User: The target is the succinyl-CoA synthetase alpha subunit, possibly just one domain of it.

Target sequence: MSKEIKDKNYEFYINADLSEYAGKWIAIVDGKVVASGEDPEEVYMKAEKKGGKDISLAYVPTDDLLIL

Starting antibody Fv, with heavy chain (HC) and light chain (LC) each numbered sequentially: VH: QVQLVQSGAEVKKPGASVKVSCKASGYTFTEYYIHWVRQAPGQGLEWMGWIDPILGHTNYTQMFQGRVTMTRDTSISTAYMEVSRLRSDDTAVYYCARLRFFFPATGSDDVWGKGTTVTVSS VL: QSALTQPPSASGSPGQSVTISCTGTSSEVGRYKFLSWYQQHPGKAPKLMIYEVSKRPSGVPDRFSGSKSGNTASLTVSGLQAEDEADYYCSSLAKKGTYVFGGGTKLTVL

Predicted structure:
């Protein structure tokens, strides 16, 4: 994953409203959530099946703070 | 150079608490989870949990629920792990680590601290 | 008790090949996407040798290889050398974003 693409996913993660994903794992590709779910390996594989490259995998907490 | 530098060895009595620090350098601390892994003398590696440094969220193994607290201070790129109500079988080397699998590898390798020996004896 | 089962020991002579197994004891390890192997010498932190079943990090010699078949992952060390004497752990991402290590295998070079 290039530094520019990694920085884009990271900037999305710290800035986006992720409240709809509370308590879930998300896969981020090109600054967008492309898959979510309870199991991180399943979420990653869903993103791969959609043709995702340079996939970032993260957890969204169940607490109310989902925006940085 | 990317590294995780841990605090020094600790000797504690049963019932006390210990807090181990793990300072990251050479990379952006908030981009990667920090994992804590312990190893009792002559035993295998035991995963304890992780912390997301940006959101502060944690995930602990069931054995440590209620006794372990993982925190961080992003202003000094440092993660912390605290074990309370220590028992003699908490004697171990405690490692912090940045593990590869949360961000697909574009030059991102595992980084491990050298470990912190915690001895619990009366 | 780990969800990943390894033999407690393995051995071989210099120049030979040794295979260490890692078998899942539950459904959570049957997928193996994020299965890794670690080498640990006494008094040292673990070193990542294999990730994603079969991939090698930069600087790990190609005589270390990983594979899987069904519920069993394997680390093969070919061209065995004295410095390969160490403990080896498999590990995997587990359900709900937890992580697990196998019980470890002590590799002895005879």

Expert: Every structure and binding effect discussed here is a computed prediction rather than a measurement.

User: How does LC L93V change affinity for the target?

Expert: It probably leaves it unchanged. In CDR-L3, leucine rests against target P40, and valine reaches both P40 and W25. The pose shifts and hydrogen bonds are lost elsewhere, perhaps offsetting that gain. The starting design remains the template.

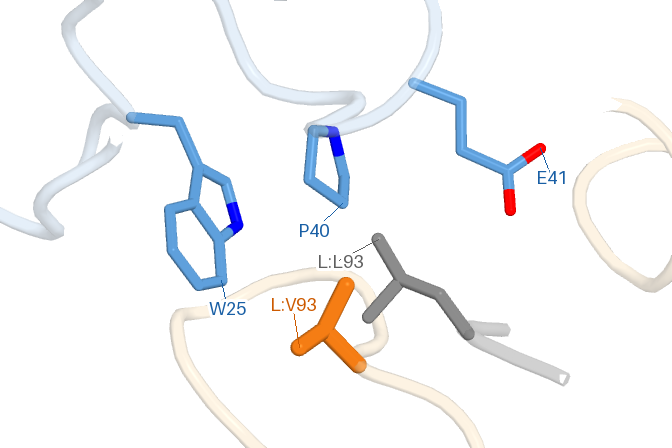
LC L93V beside target W25, P40 and E41, with the old side chain gray, the new one orange and target residues blue. Here and below, any dashes link polar atoms that lie close in one sampled model; the description keeps to bonds found in a majority of the models.

User: Does LC G97V improve binding, or is it a liability?

Expert: It's a predicted liability. This CDR-L3 glycine only grazes target W25 and P40, yet valine yields no reliable pose. The loop may need glycine's small size or backbone freedom.

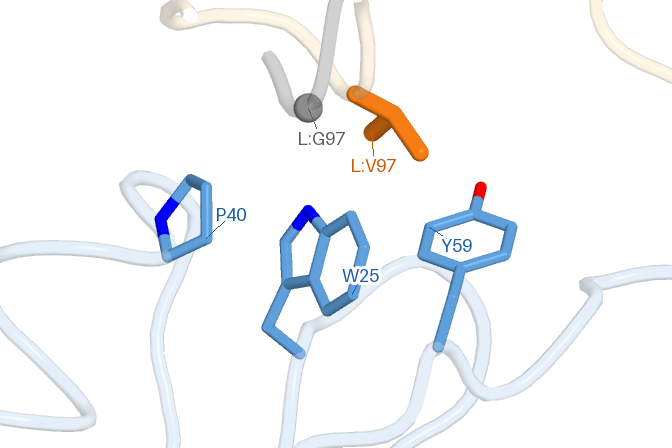
LC G97V with target W25, P40 and Y59.

User: Does HC T106S/LC G97L make the binder stick better?

Expert: No, predicted binding is far worse. HC T106, in CDR-H3, only brushes target M1, and the variant cannot be placed confidently. Replacing LC G97 is again suspect, but neither substitution is isolated.

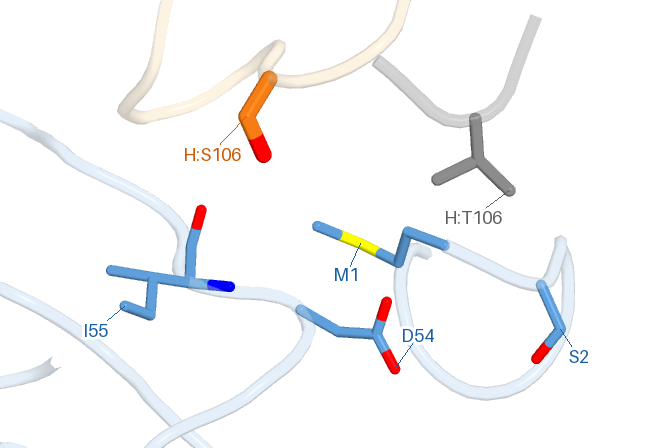
HC T106S, with the variant laid onto the earlier pose, near target M1, S2, D54 and I55.

User: Might LC K33T/G97R be expected to bind more poorly?

Expert: Yes, much poorer binding is expected, with no dependable pose. K33, in CDR-L1, lies against target E41 and Y44, hydrogen-bonds to E41 through its backbone and forms a salt bridge with E48. Threonine lacks that reach and charge, though losing the glycine could also be responsible.

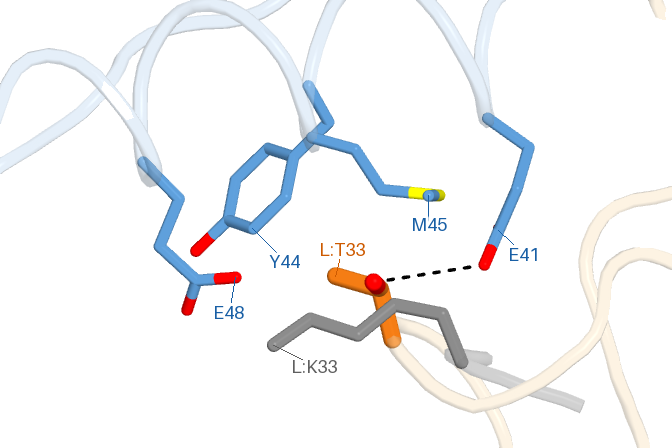
LC K33T with target E41, Y44, M45 and E48.

User: Evaluate HC L55E: better binder, worse binder, or equivalent?

Expert: Worse, by prediction. This CDR-H2 leucine sits against target Y13 and P61, whereas glutamate gives no trustworthy pose. A charge is probably unwelcome on that nonpolar patch.

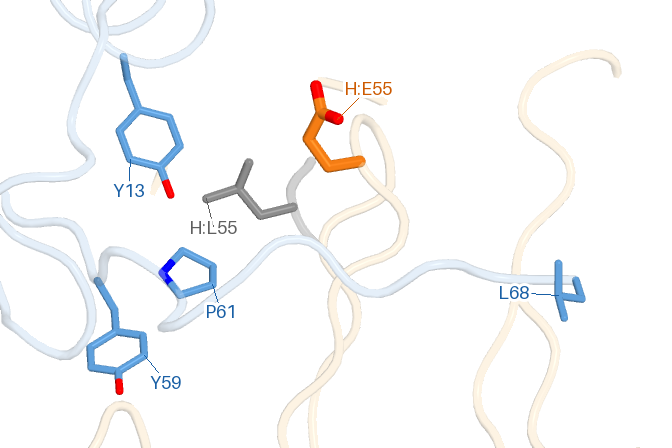
HC L55E with target Y13, Y59, P61 and L68.

User: With HC Y33F, is binding tightened or loosened?

Expert: Loosened, in the model, and the pose becomes uncertain. This CDR-H1 tyrosine hydrogen-bonds to the backbone of target Y59. Phenylalanine removes only the hydroxyl, suggesting that this bond matters.

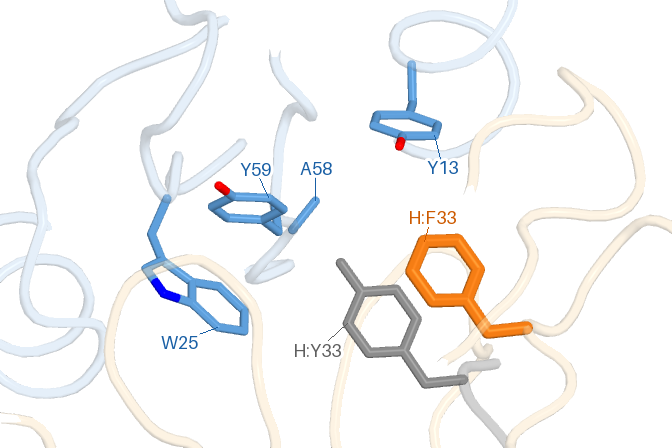
HC Y33F with target Y13, W25, A58 and Y59.

User: How does LC R31Q/G97V change affinity?

Expert: It probably lowers it, and the model finds no convincing pose. R31, in CDR-L1, pairs with target D39 and leans on E41. Glutamine cannot form that salt bridge, but G97V alone already fares worse, so R31Q may add little harm.

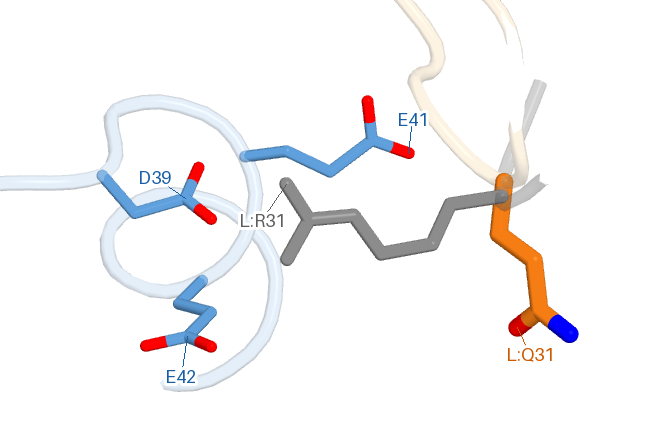
LC R31Q with target D39, E41 and E42.

User: Is HC D52W/LC L93K an improvement or a liability?

Expert: A predicted liability, with no reliable pose. Tryptophan replaces a small CDR-H2 aspartate that hydrogen-bonds to target Y13, while lysine puts a charge where leucine meets target P40. Either could be responsible.

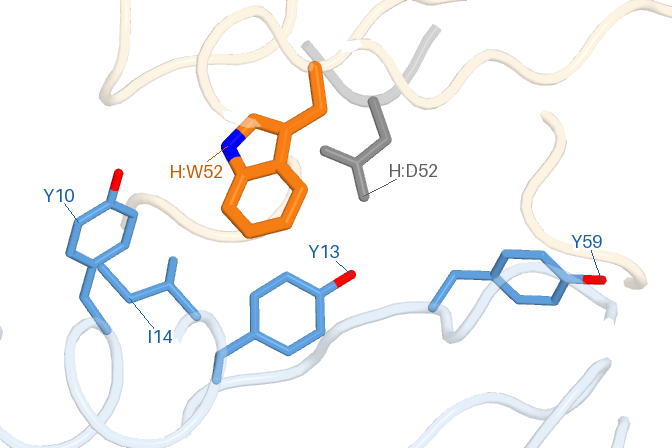
HC D52W with target Y10, Y13, I14 and Y59.

User: Does LC G97N help the binder stick?

Expert: No, modelled binding is far worse, and the placement is uncertain. A polar side chain beside target W25 and P40 fares poorly too, which suggests there is little room for anything beyond glycine.

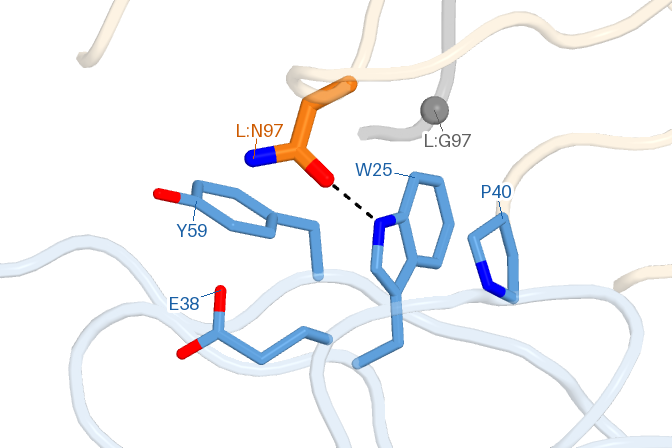
LC G97N with target W25, E38, P40 and Y59.

User: Might LC F34I bind more poorly?

Expert: No, predicted binding is similar. This CDR-L1 phenylalanine covers target E41 and Y44, while isoleucine keeps only Y44. Elsewhere, LC E52 gains a hydrogen bond to Y44 and HC S108 loses one to target K6. The ring appears dispensable, but the template stays unchanged.

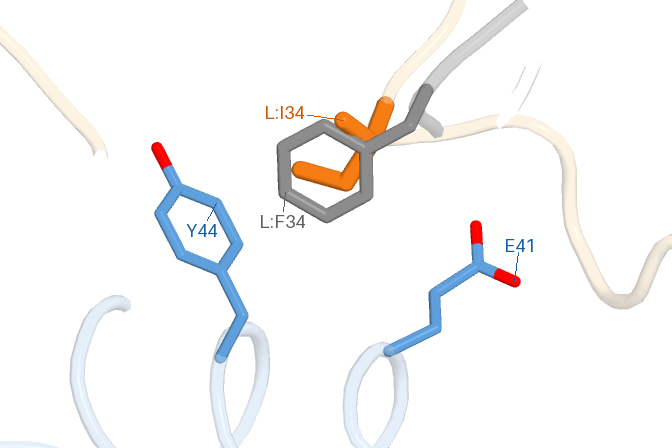
LC F34I with target E41 and Y44.

User: Is LC K33R better, worse, or equivalent?

Expert: Better, by prediction, and it becomes the template. Arginine keeps lysine's contacts with target E41, Y44 and E48, so these alone don't explain the gain. The pose shifts: the backbones of LC A94 and HC T106 hydrogen-bond to target W25 and K6 respectively, while other bonds to target K6 and Y10 disappear.

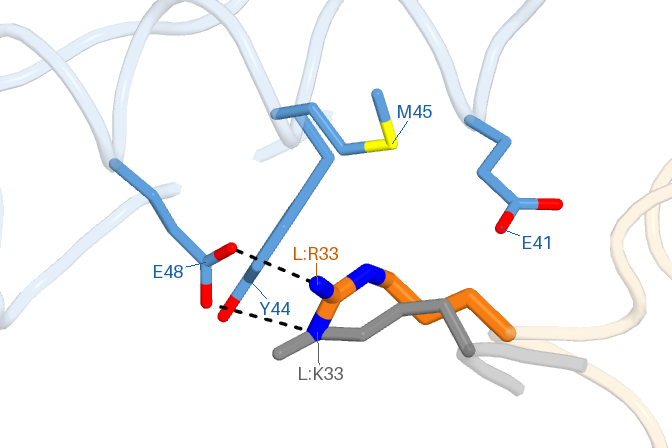
LC K33R with target E41, Y44, M45 and E48.

User: Does HC L55F tighten or loosen binding?

Expert: Neither, in the model. Leucine now touches only target Y13, and the larger ring adds P61 and L65. However, the pose moves and HC Y33 loses a hydrogen bond to Y13, among other exchanges that may cancel out. The template stays.

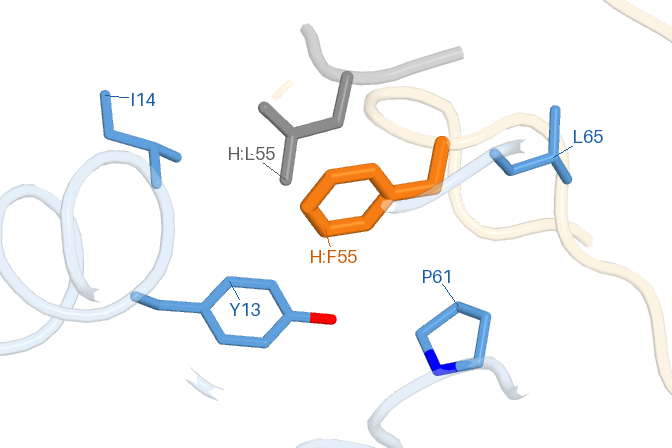
HC L55F with target Y13, I14, P61 and L65.

User: How does HC F102K change affinity?

Expert: It probably lowers it. This CDR-H3 phenylalanine lies against target W25, whereas lysine only skims I55 and L57. Losing the aromatic contact may be costly in this pose.

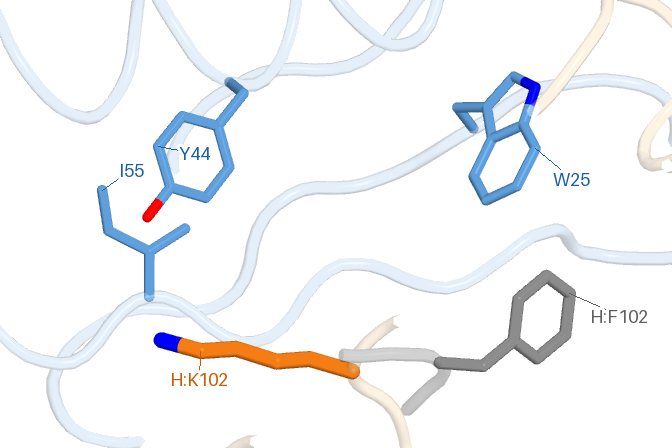
HC F102K with target W25, Y44 and I55.

User: Does HC G107R/LC R31A improve binding, or is it a liability?

Expert: Neither; it's predicted to be neutral and is not kept. In CDR-H3, glycine grazes target K6, and arginine finds no lasting partner. LC A31 gives up arginine's packing on target E41 and its salt bridge, here with E42, suggesting these are expendable unless the substitutions compensate for each other.

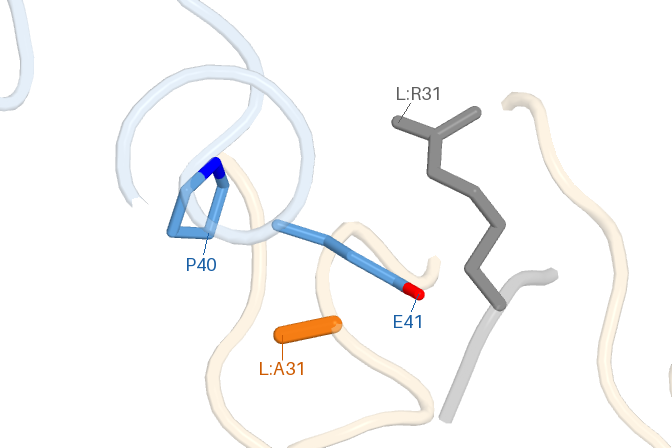
LC R31A, with the old binder laid onto the new pose, near target P40 and E41.

User: Does HC L55F/H57N make the binder stick better?

Expert: Yes, predicted binding improves greatly, making this the template. F55 extends leucine's contact with target Y13 to P61, and N57, also in CDR-H2, touches P61 as histidine does. The pose shifts, trading some contacts for an HC T30 hydrogen bond to target Y10 and bonds from HC E31 and Y32 to target K6. Since L55F alone is neutral, H57N seems necessary, whether it acts independently or by accommodating the ring.

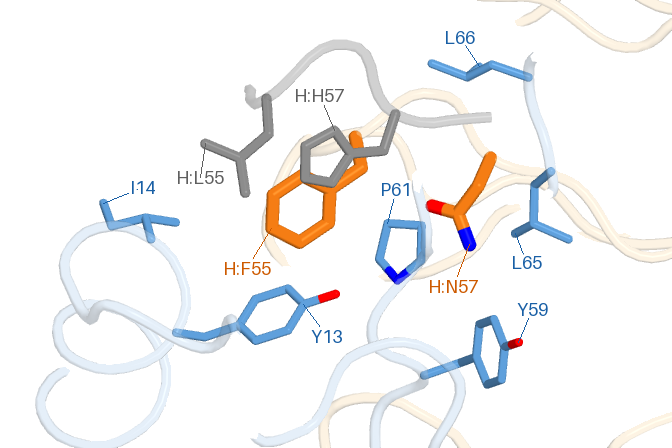
HC L55F/H57N with target Y13, I14, Y59, P61, L65 and L66.

User: On this template, might HC F102K bind more poorly?

Expert: No, it is expected to bind better, and it becomes the template. Lysine again abandons target W25, merely brushing S56 and L57. This time HC Y33 takes up contact with W25 and HC F103 reaches target N9, though a few other contacts are lost. That handover may explain why the same substitution fares differently in this round.

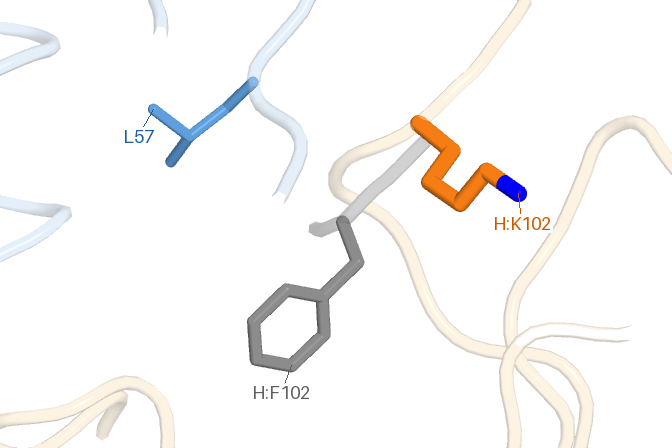
HC F102K, with the old binder laid onto the new pose, near target L57.

User: Evaluate LC R31K/F34Y: better, worse, or equivalent?

Expert: Far worse, by prediction. R31 forms salt bridges with target D39 and E41, and F34 rests on E41 and Y44; neither replacement holds a stable contact. The backbone hydrogen bonds from LC Y32 and R33 to E41 vanish too. These conservative substitutions seem to dislodge CDR-L1, but their effects cannot be separated.

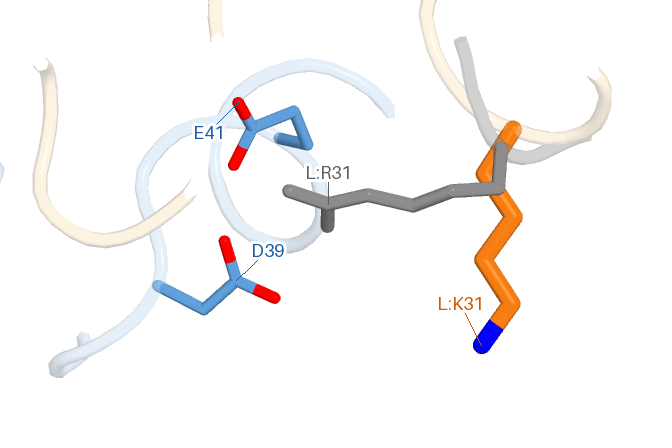
LC R31K with target D39 and E41.

User: With LC R31H, is binding tightened or loosened?

Expert: Seemingly neither, in the prediction. Histidine gives up the salt bridges but packs against target E41 and M45 and makes a backbone hydrogen bond to E41. Positive charge looks optional here. The template keeps arginine.

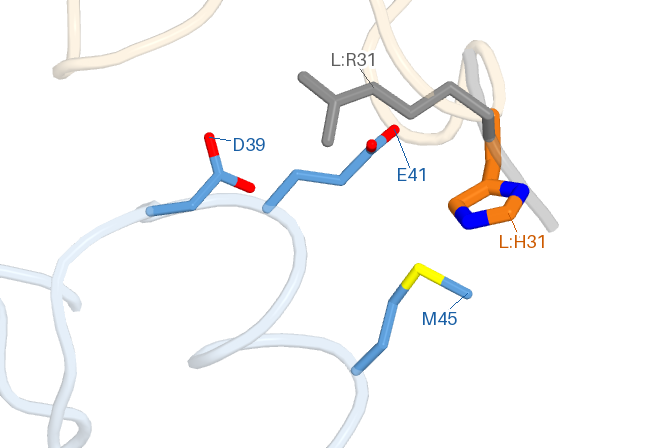
LC R31H with target D39, E41 and M45.

User: Which design comes out best, and what does this target want?

Expert: The best carries HC L55F/H57N/F102K and LC K33R. It is predicted to bind far better than the start, with a confidently modelled interface.

Final sequence: VH: QVQLVQSGAEVKKPGASVKVSCKASGYTFTEYYIHWVRQAPGQGLEWMGWIDPIFGNTNYTQMFQGRVTMTRDTSISTAYMEVSRLRSDDTAVYYCARLRFKFPATGSDDVWGKGTTVTVSS VL: QSALTQPPSASGSPGQSVTISCTGTSSEVGRYRFLSWYQQHPGKAPKLMIYEVSKRPSGVPDRFSGSKSGNTASLTVSGLQAEDEADYYCSSLAKKGTYVFGGGTKLTVL

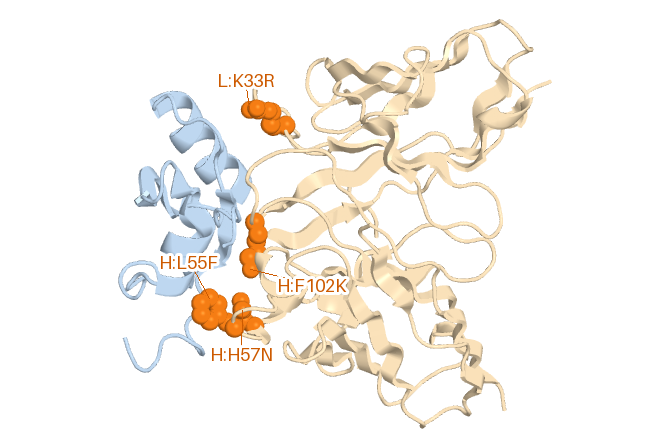
The whole final complex, with the target pale blue, the binder pale orange and side chains that differ from the start as orange spheres.

On the HC side, the predictions favor a nonpolar residue at 55 against target Y13, P61 and L65, best as phenylalanine paired with N57. They also favor Y33, whose hydroxyl can bond to the target Y59 backbone. HC Y33 and W50 cover target W25, while HC F103, never varied, lies across target N9, Y10, Y13 and S56. Lysine at HC 102 is favored only with L55F/H57N in place.

On the LC side, they favor arginine at 33 reaching target E48, CDR-L1 backbone bonds to target E41, and nonpolar residues at 34 and 93 against target Y44 and P40. LC 31 tolerates histidine. The predictions argue against replacing LC G97, putting glutamate at HC 55, removing the HC Y33 hydroxyl, or combining LC R31K with F34Y.